Side-chain edits in a minibinder against POP5

The target was ribonuclease P/MRP protein subunit POP5 from Chlorophyta.

Target sequence: MVRFKNRYLLLEVVWKDGKSDSTVGEDQLLSAFRESLGLNFGDVGRGVAAQSLQVKYFNPLTNLCIIRCSRDSYRQVWCAITLISEIRKRTVMLRMIHLGGSVRTCQTSALKYNLSVIKDFEPYLGEQYTQEVAAIKRRIQALDL

Starting binder sequence: NIIDEVEEFLEKKEKEEELSKEYKENIKILKKILKFYRKLEGLYVFDDRIYKQLIFMIKILLF

Folding the sequences together gives this model.
Amino acid sequence: MVRFKNRYLLLEVVWKDGKSDSTVGEDQLLSAFRESLGLNFGDVGRGVAAQSLQVKYFNPLTNLCIIRCSRDSYRQVWCAITLISEIRKRTVMLRMIHLGGSVRTCQTSALKYNLSVIKDFEPYLGEQYTQEVAAIKRRIQALDL
Amino acid sequence: NIIDEVEEFLEKKEKEEELSKEYKENIKILKKILKFYRKLEGLYVFDDRIYKQLIFMIKILLF
């Protein structure tokens, strides 16, 4: 009996200019990830690694992304994603914040990361801080598996 | 500088005897990423994240 296992990667998308780009979504990220896999790993990247790759979550306001890939290819996926230098002609850096076997641990890690980042803005957000924290929690917890 | 320290560390590890095939491949991946990060160094918004990512990658891939 074959058991199929996946890995979930929590990624941060960091734009050099700091500006959000509403035209970049899950489809554009997936396309960029698959392209980099092909460029850096050839037919293996285009085949097994790219076919198992799914973007499960992306919030363009927080720039957090959760992807699912196979246990056997996560190192290639991680490497290929790290080597991306631009999306839609904008300079970008992607990094992995958390590697896990389930969406739940990625959700927990995403929440902790978002809360640590938004805490630096609490003096500037004022009353909106509580609302933004609640919105972050709600969006992360709504991820579908 | 952290990138120089990581490069020296990887070169030392690569010269160790009785390394598994997987460990050698992980060193190759890290060296490729390190070379890429040297090109990004100096873009202020990225520098702290580069260092955190290198440390995290070493922990996951080599330990």

All structures were computed, and every statement about binding is a prediction drawn from a modelled interface, not a measurement.

1. The first step combined Glu22Gln, Lys32Asn and Tyr37Trp in the binder's second helix. Glu22 had formed a salt bridge with target Arg75, Lys32 had rested on target Leu83, and Tyr37 on target Thr82 and Met93. Computed binding went down sharply, and the starting sequence remained the working design. The variant could not be placed reliably; lost charge pairing and added bulk were both plausible causes.

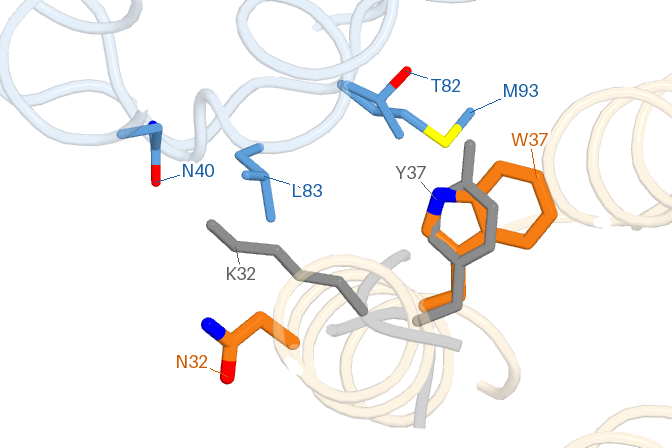
Tyr37Trp and Lys32Asn, with old side chains in gray, new ones in orange, and target Asn40, Thr82, Leu83 and Met93 in blue. These views use one predicted model apiece and draw its polar contacts as dashes; the text goes by what most predictions agree on, which may be fewer bonds.

2. Ile29Leu altered a second-helix residue that lay against target Cys79. The edit was predicted to be helpful and was kept. Leucine reached target Phe41 and Arg75 as well as Cys79, while binder Lys32 gained a hydrogen bond to the backbone of target Asn40. Moving the side chain's branch outward probably suited this patch better.

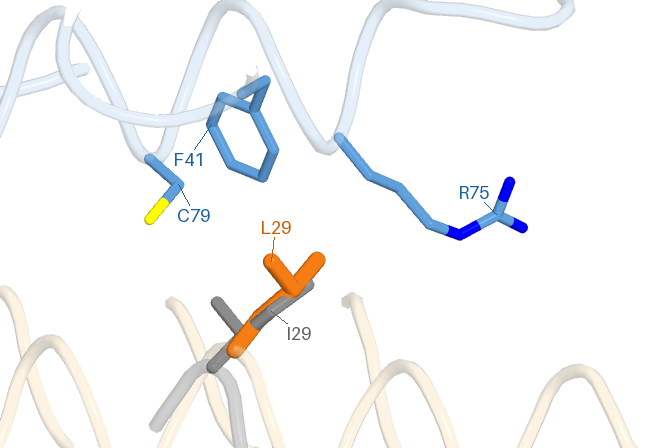
Ile29Leu beside target Phe41, Arg75 and Cys79.

3. In the third helix, Val45Ala, Ile50Glu and Met57Phe replaced residues that touched, respectively, target Lys16, Met93, and both Trp78 and Thr82. The set was predicted to be very harmful and was dropped. No dependable complex emerged, perhaps partly because glutamate brought a charge against a nonpolar methionine.

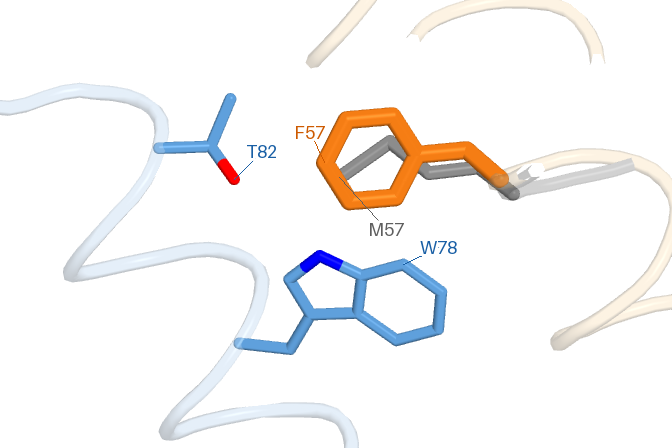
Met57Phe, laid onto the earlier design's pose, near target Trp78 and Thr82.

4. Gln53Asn shortened a third-helix residue that contacted target Trp78 and Arg95 and hydrogen-bonded to the backbone of target Met96. Computed binding went down, so glutamine stayed. Asparagine held the bond but lost Trp78, and binder Ile50 and Met57 parted from target Met93 and Thr82, respectively. In this setting, the shorter amide seemed to loosen nearby packing.

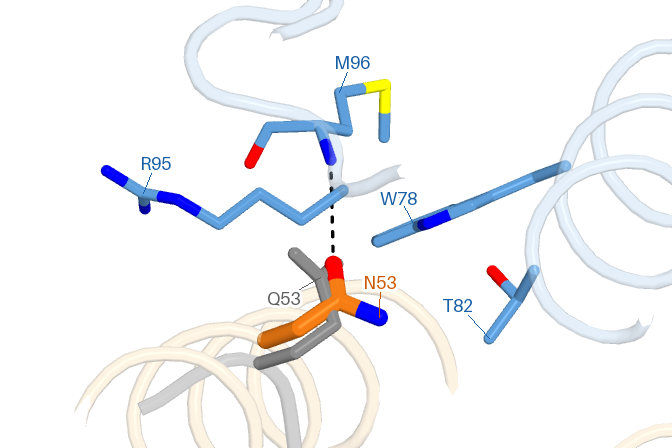
Gln53Asn among target Trp78, Thr82, Arg95 and Met96.

5. Phe36Trp enlarged a second-helix ring that sat on target Leu83 and Ser85. Computed binding went far down, and the edit was discarded. The binder's position became uncertain, suggesting that the larger indole fitted this site poorly.

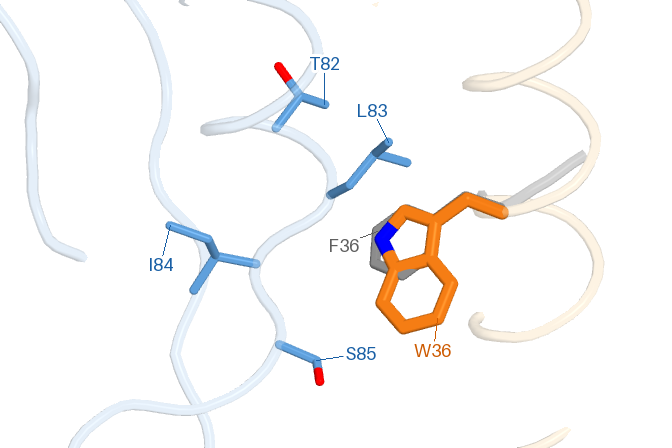
Phe36Trp beside target Thr82, Leu83, Ile84 and Ser85.

6. Ile33Val, Ile60Thr and Leu61Phe came together. Ile33 had touched target Cys79 and Thr82, Ile60 target Trp78, and Leu61 target Arg75 and Trp78. Predicted to be helpful, all three entered the working design. Val33 and Phe61 retained those partners, and Thr60 added target Tyr74, while binder Lys32 exchanged target Asn40 for Cys79. An aromatic ring may have suited the flat arginine and tryptophan groups, but no edit could be credited alone.

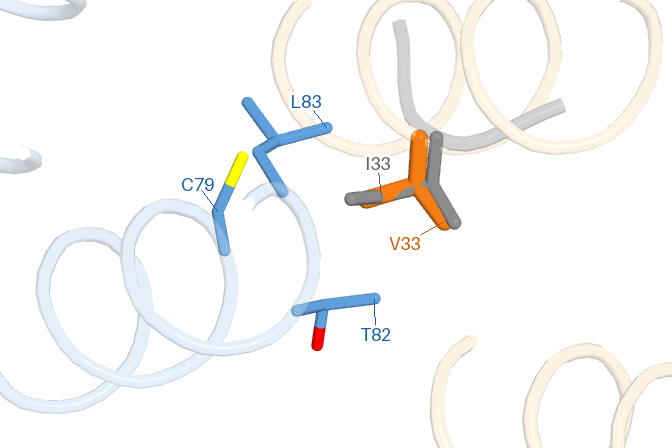
Ile33Val near target Cys79, Thr82 and Leu83.

7. The next edits were Asn26Thr, Leu29Phe and Phe36Leu, all in the second helix. Asn26 had grazed target Arg75, Leu29 had met target Phe41, Arg75 and Cys79, and Phe36 target Leu83 and Ser85. The combination was predicted to be strongly harmful and was set aside. Without a trustworthy model, crowding at position 29 and reduced coverage at 36 remained conjectures.

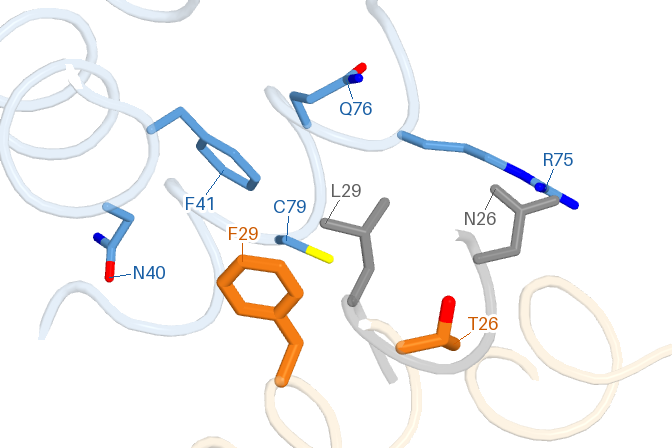
Leu29Phe and Asn26Thr with target Phe41, Arg75 and Cys79.

8. Phe56Leu removed a third-helix ring lying against target Trp78 and Met96. Computed binding went down, and phenylalanine was retained. Leucine touched the same residues, so the contacts did not explain the loss.

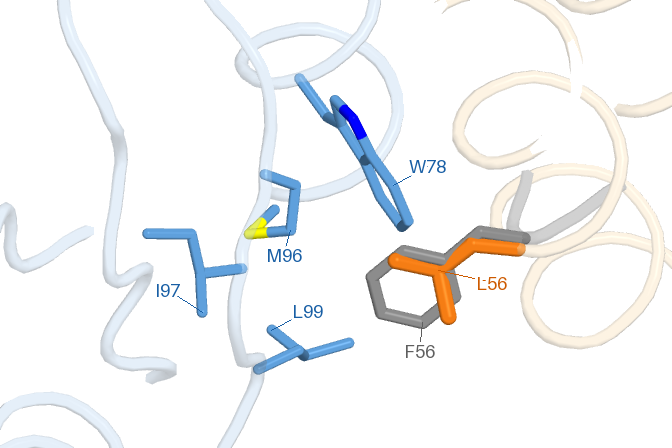
Phe56Leu beside target Trp78, Met96, Ile97 and Leu99.

9. This step made Glu22Tyr, Asn26Glu and Gln53Ile. Glu22 had paired with target Arg75, which Asn26 brushed, and Gln53 had contacted target Arg95 and Met96. Computed binding went down steeply, leaving the working design unchanged. No reliable arrangement was found, possibly because tyrosine could not replace the salt bridge, nor isoleucine the hydrogen bond to the target backbone.

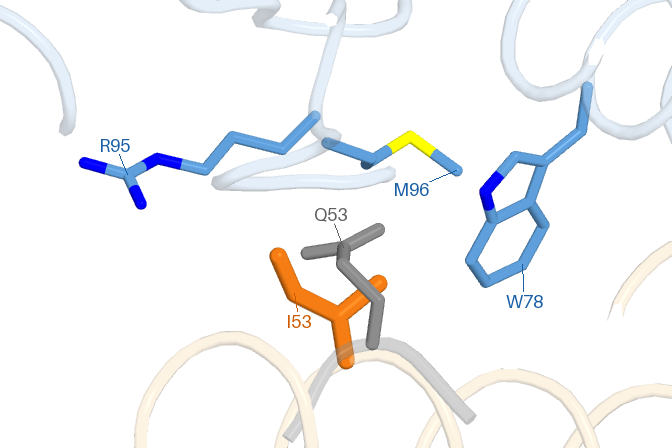
Gln53Ile near target Trp78, Arg95 and Met96.

10. Tyr51Glu changed a third-helix residue with no consistent target contact. It was predicted to be helpful and was carried forward. Glutamate also had no steady partner, but binder Phe46 gained target Val14, Lys16 and Met93, while binder Lys32 and Gln53 lost packing against target Cys79 and Met96, respectively. The benefit was presumably indirect, perhaps a shift in how the helix sat.

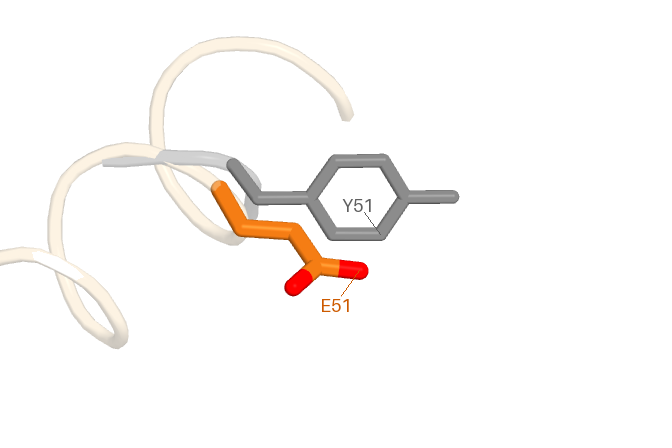
Tyr51Glu, with no target residue near enough to be drawn.

11. Gln53Asn was tried again, with glutamine now touching target Arg95 and hydrogen-bonding to target Thr82 and the Met96 backbone. The edit was predicted to be harmless, leaving computed binding about level, and was not adopted. Asparagine kept those interactions and added a hydrogen bond to target Trp78. That gain may have been offset as binder Phe46 lost target Lys16 and Met93.

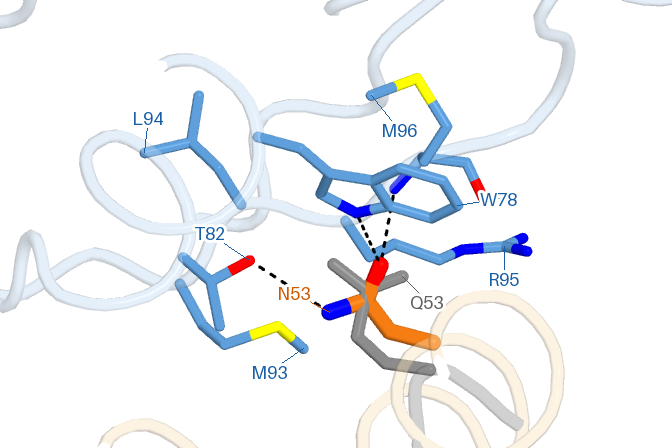
Gln53Asn with target Trp78, Thr82, Arg95 and Met96.

12. Phe56Lys put a charge where the ring now touched target Trp78, Met96, Ile97 and His98. The edit was predicted to be harmful and was rejected. Lysine kept Trp78 and hydrogen-bonded to the Met96 backbone, but lost the other packing, and binder Phe46 left target Val14 and Lys16. The new bond apparently did not repay these losses.

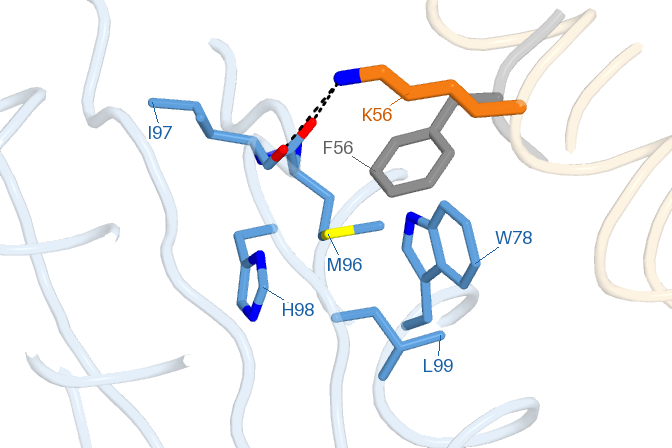
Phe56Lys beside target Trp78, Met96, Ile97 and His98.

13. Tyr44Lys and Glu51Phe, at positions without steady target partners, accompanied Phe56Leu, where the ring touched target Trp78, Met96, Ile97 and His98. Computed binding went down, and none was kept. Leucine retained only Trp78 and Met96, although binder Phe46 gained target Val92 and binder Ile50 gained target Met93. Losing either Glu51 or the ring could have contributed.

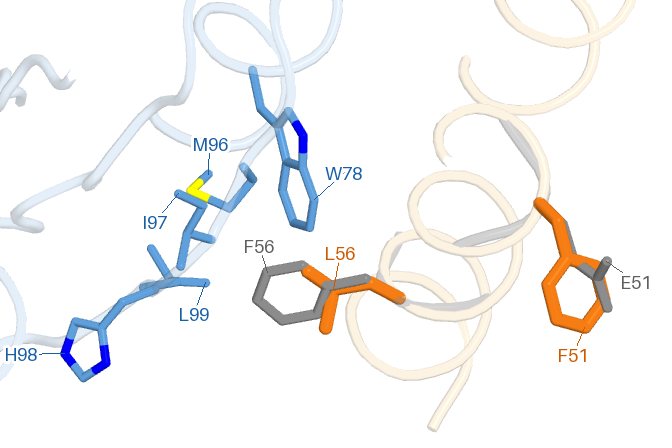
Phe56Leu and Glu51Phe, shown with target Trp78, Met96, Ile97 and His98.

14. Phe46Tyr, Gln53Ile and Phe61Ile followed. Phe46 had covered target Val14, Lys16 and Met93, Gln53 had bonded to target Thr82 and Met96, and Phe61 had leaned on target Arg75 and Trp78. The trio was predicted to be severely harmful and was dropped. The complex could not be modelled with confidence. As in step 9, isoleucine at position 53 was a suspect, though not an isolated one.

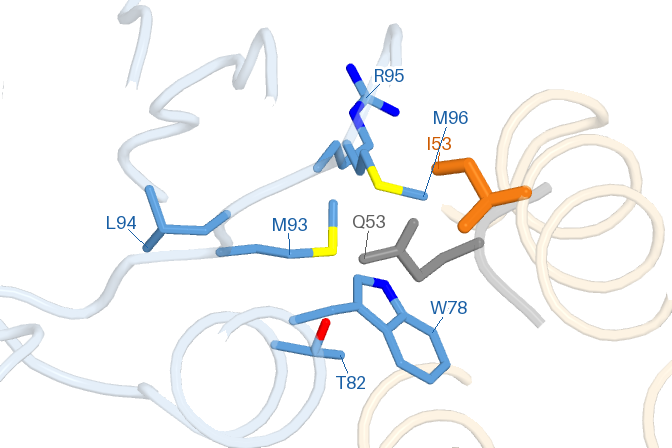
Gln53Ile among target Trp78, Thr82, Arg95 and Met96.

15. Val33Leu, Phe36Ile and Ile50Tyr reshaped three nonpolar residues. Val33 had touched target Cys79 and Thr82, Phe36 target Leu83 and Ser85, and Ile50, only faintly, target Met93. Computed binding went down greatly, and the working design stood. No convincing placement resulted; larger residues at 33 and 50 may have crowded the interface.

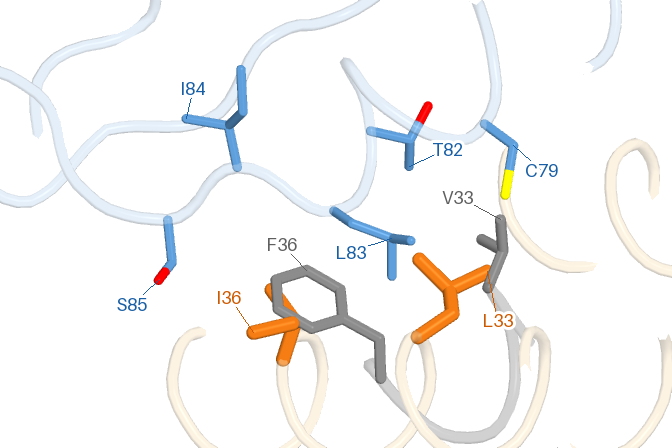
Phe36Ile and Val33Leu near target Cys79, Thr82, Leu83 and Ser85.

16. Asp47Lys was combined with Gln53Asn and Phe56Leu. Asp47 had lacked a steady target partner, Gln53 had bonded to target Thr82 and Met96, and Phe56 had touched target Trp78 and Met96 through His98. Computed binding went up, and all three were kept. Asn53 added a hydrogen bond to target Trp78, Leu56 retained target Trp78 and Met96, and binder Leu43 and Val45 reached target Lys16, though binder Leu29 lost target Cys79. Since neither Gln53Asn nor Phe56Leu had helped alone, the gain probably reflected the charge reversal or the edits acting together.

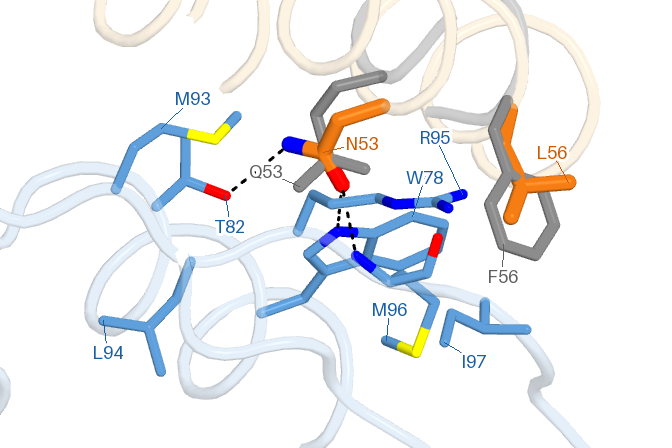
Gln53Asn and Phe56Leu with target Trp78, Thr82, Arg95 and Met96.

17. Val45Leu, Phe46Leu and Asn53Phe altered the third helix. Val45 had touched target Lys16, Phe46 had spanned target Val14 to Lys16 and Thr91 to Met93, and Asn53 had bonded to target Trp78, Thr82 and Met96. These edits were predicted to be very harmful and were discarded. The binder had no well-defined position, plausibly because both a broadly packed ring and a hydrogen-bonding amide were gone.

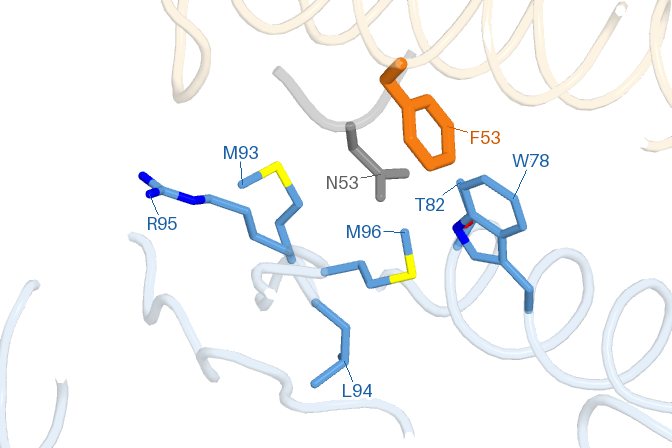
Asn53Phe beside target Trp78, Thr82, Arg95 and Met96.

The best design came from step 16, with computed binding far above that of the start. It carried Ile29Leu, Ile33Val, Asp47Lys, Tyr51Glu, Gln53Asn, Phe56Leu, Ile60Thr and Leu61Phe.

Final binder sequence: NIIDEVEEFLEKKEKEEELSKEYKENIKLLKKVLKFYRKLEGLYVFKDRIEKNLILMIKTFLF

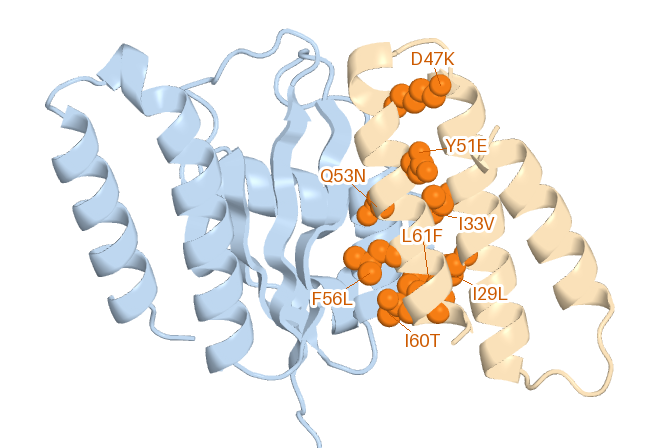
The final complex, with the target pale blue, the binder pale orange, and side chains differing from the start as orange spheres.

The predictions favored two helices presenting closely fitted, mostly nonpolar side chains. On the binder's second helix, these were leucine at 29 against target Phe41 and Arg75, a compact residue at 33 against target Thr82, and phenylalanine at 36 against target Leu83. On the third, Phe46 covered target Val14 and Met93, while Leu56, Met57, Thr60 and Phe61 surrounded target Trp78. At 56, phenylalanine was preferred in single edits, and leucine succeeded only in combination. Away from direct contact, glutamate was favored over tyrosine at 51.

The favored designs also kept an amide at binder position 53, hydrogen-bonded to the backbone of target Met96, and salt bridges from binder Glu22 and Arg49 to target Arg75 and Glu12, respectively, although neither bridge was tested alone. The predictions argued against tryptophan at 36 and lysine at 56. Less certainly, since the evidence came from combined edits, they also disfavored hydrophobic residues at 53 and replacement of binder Glu22, Phe46 or Ile50.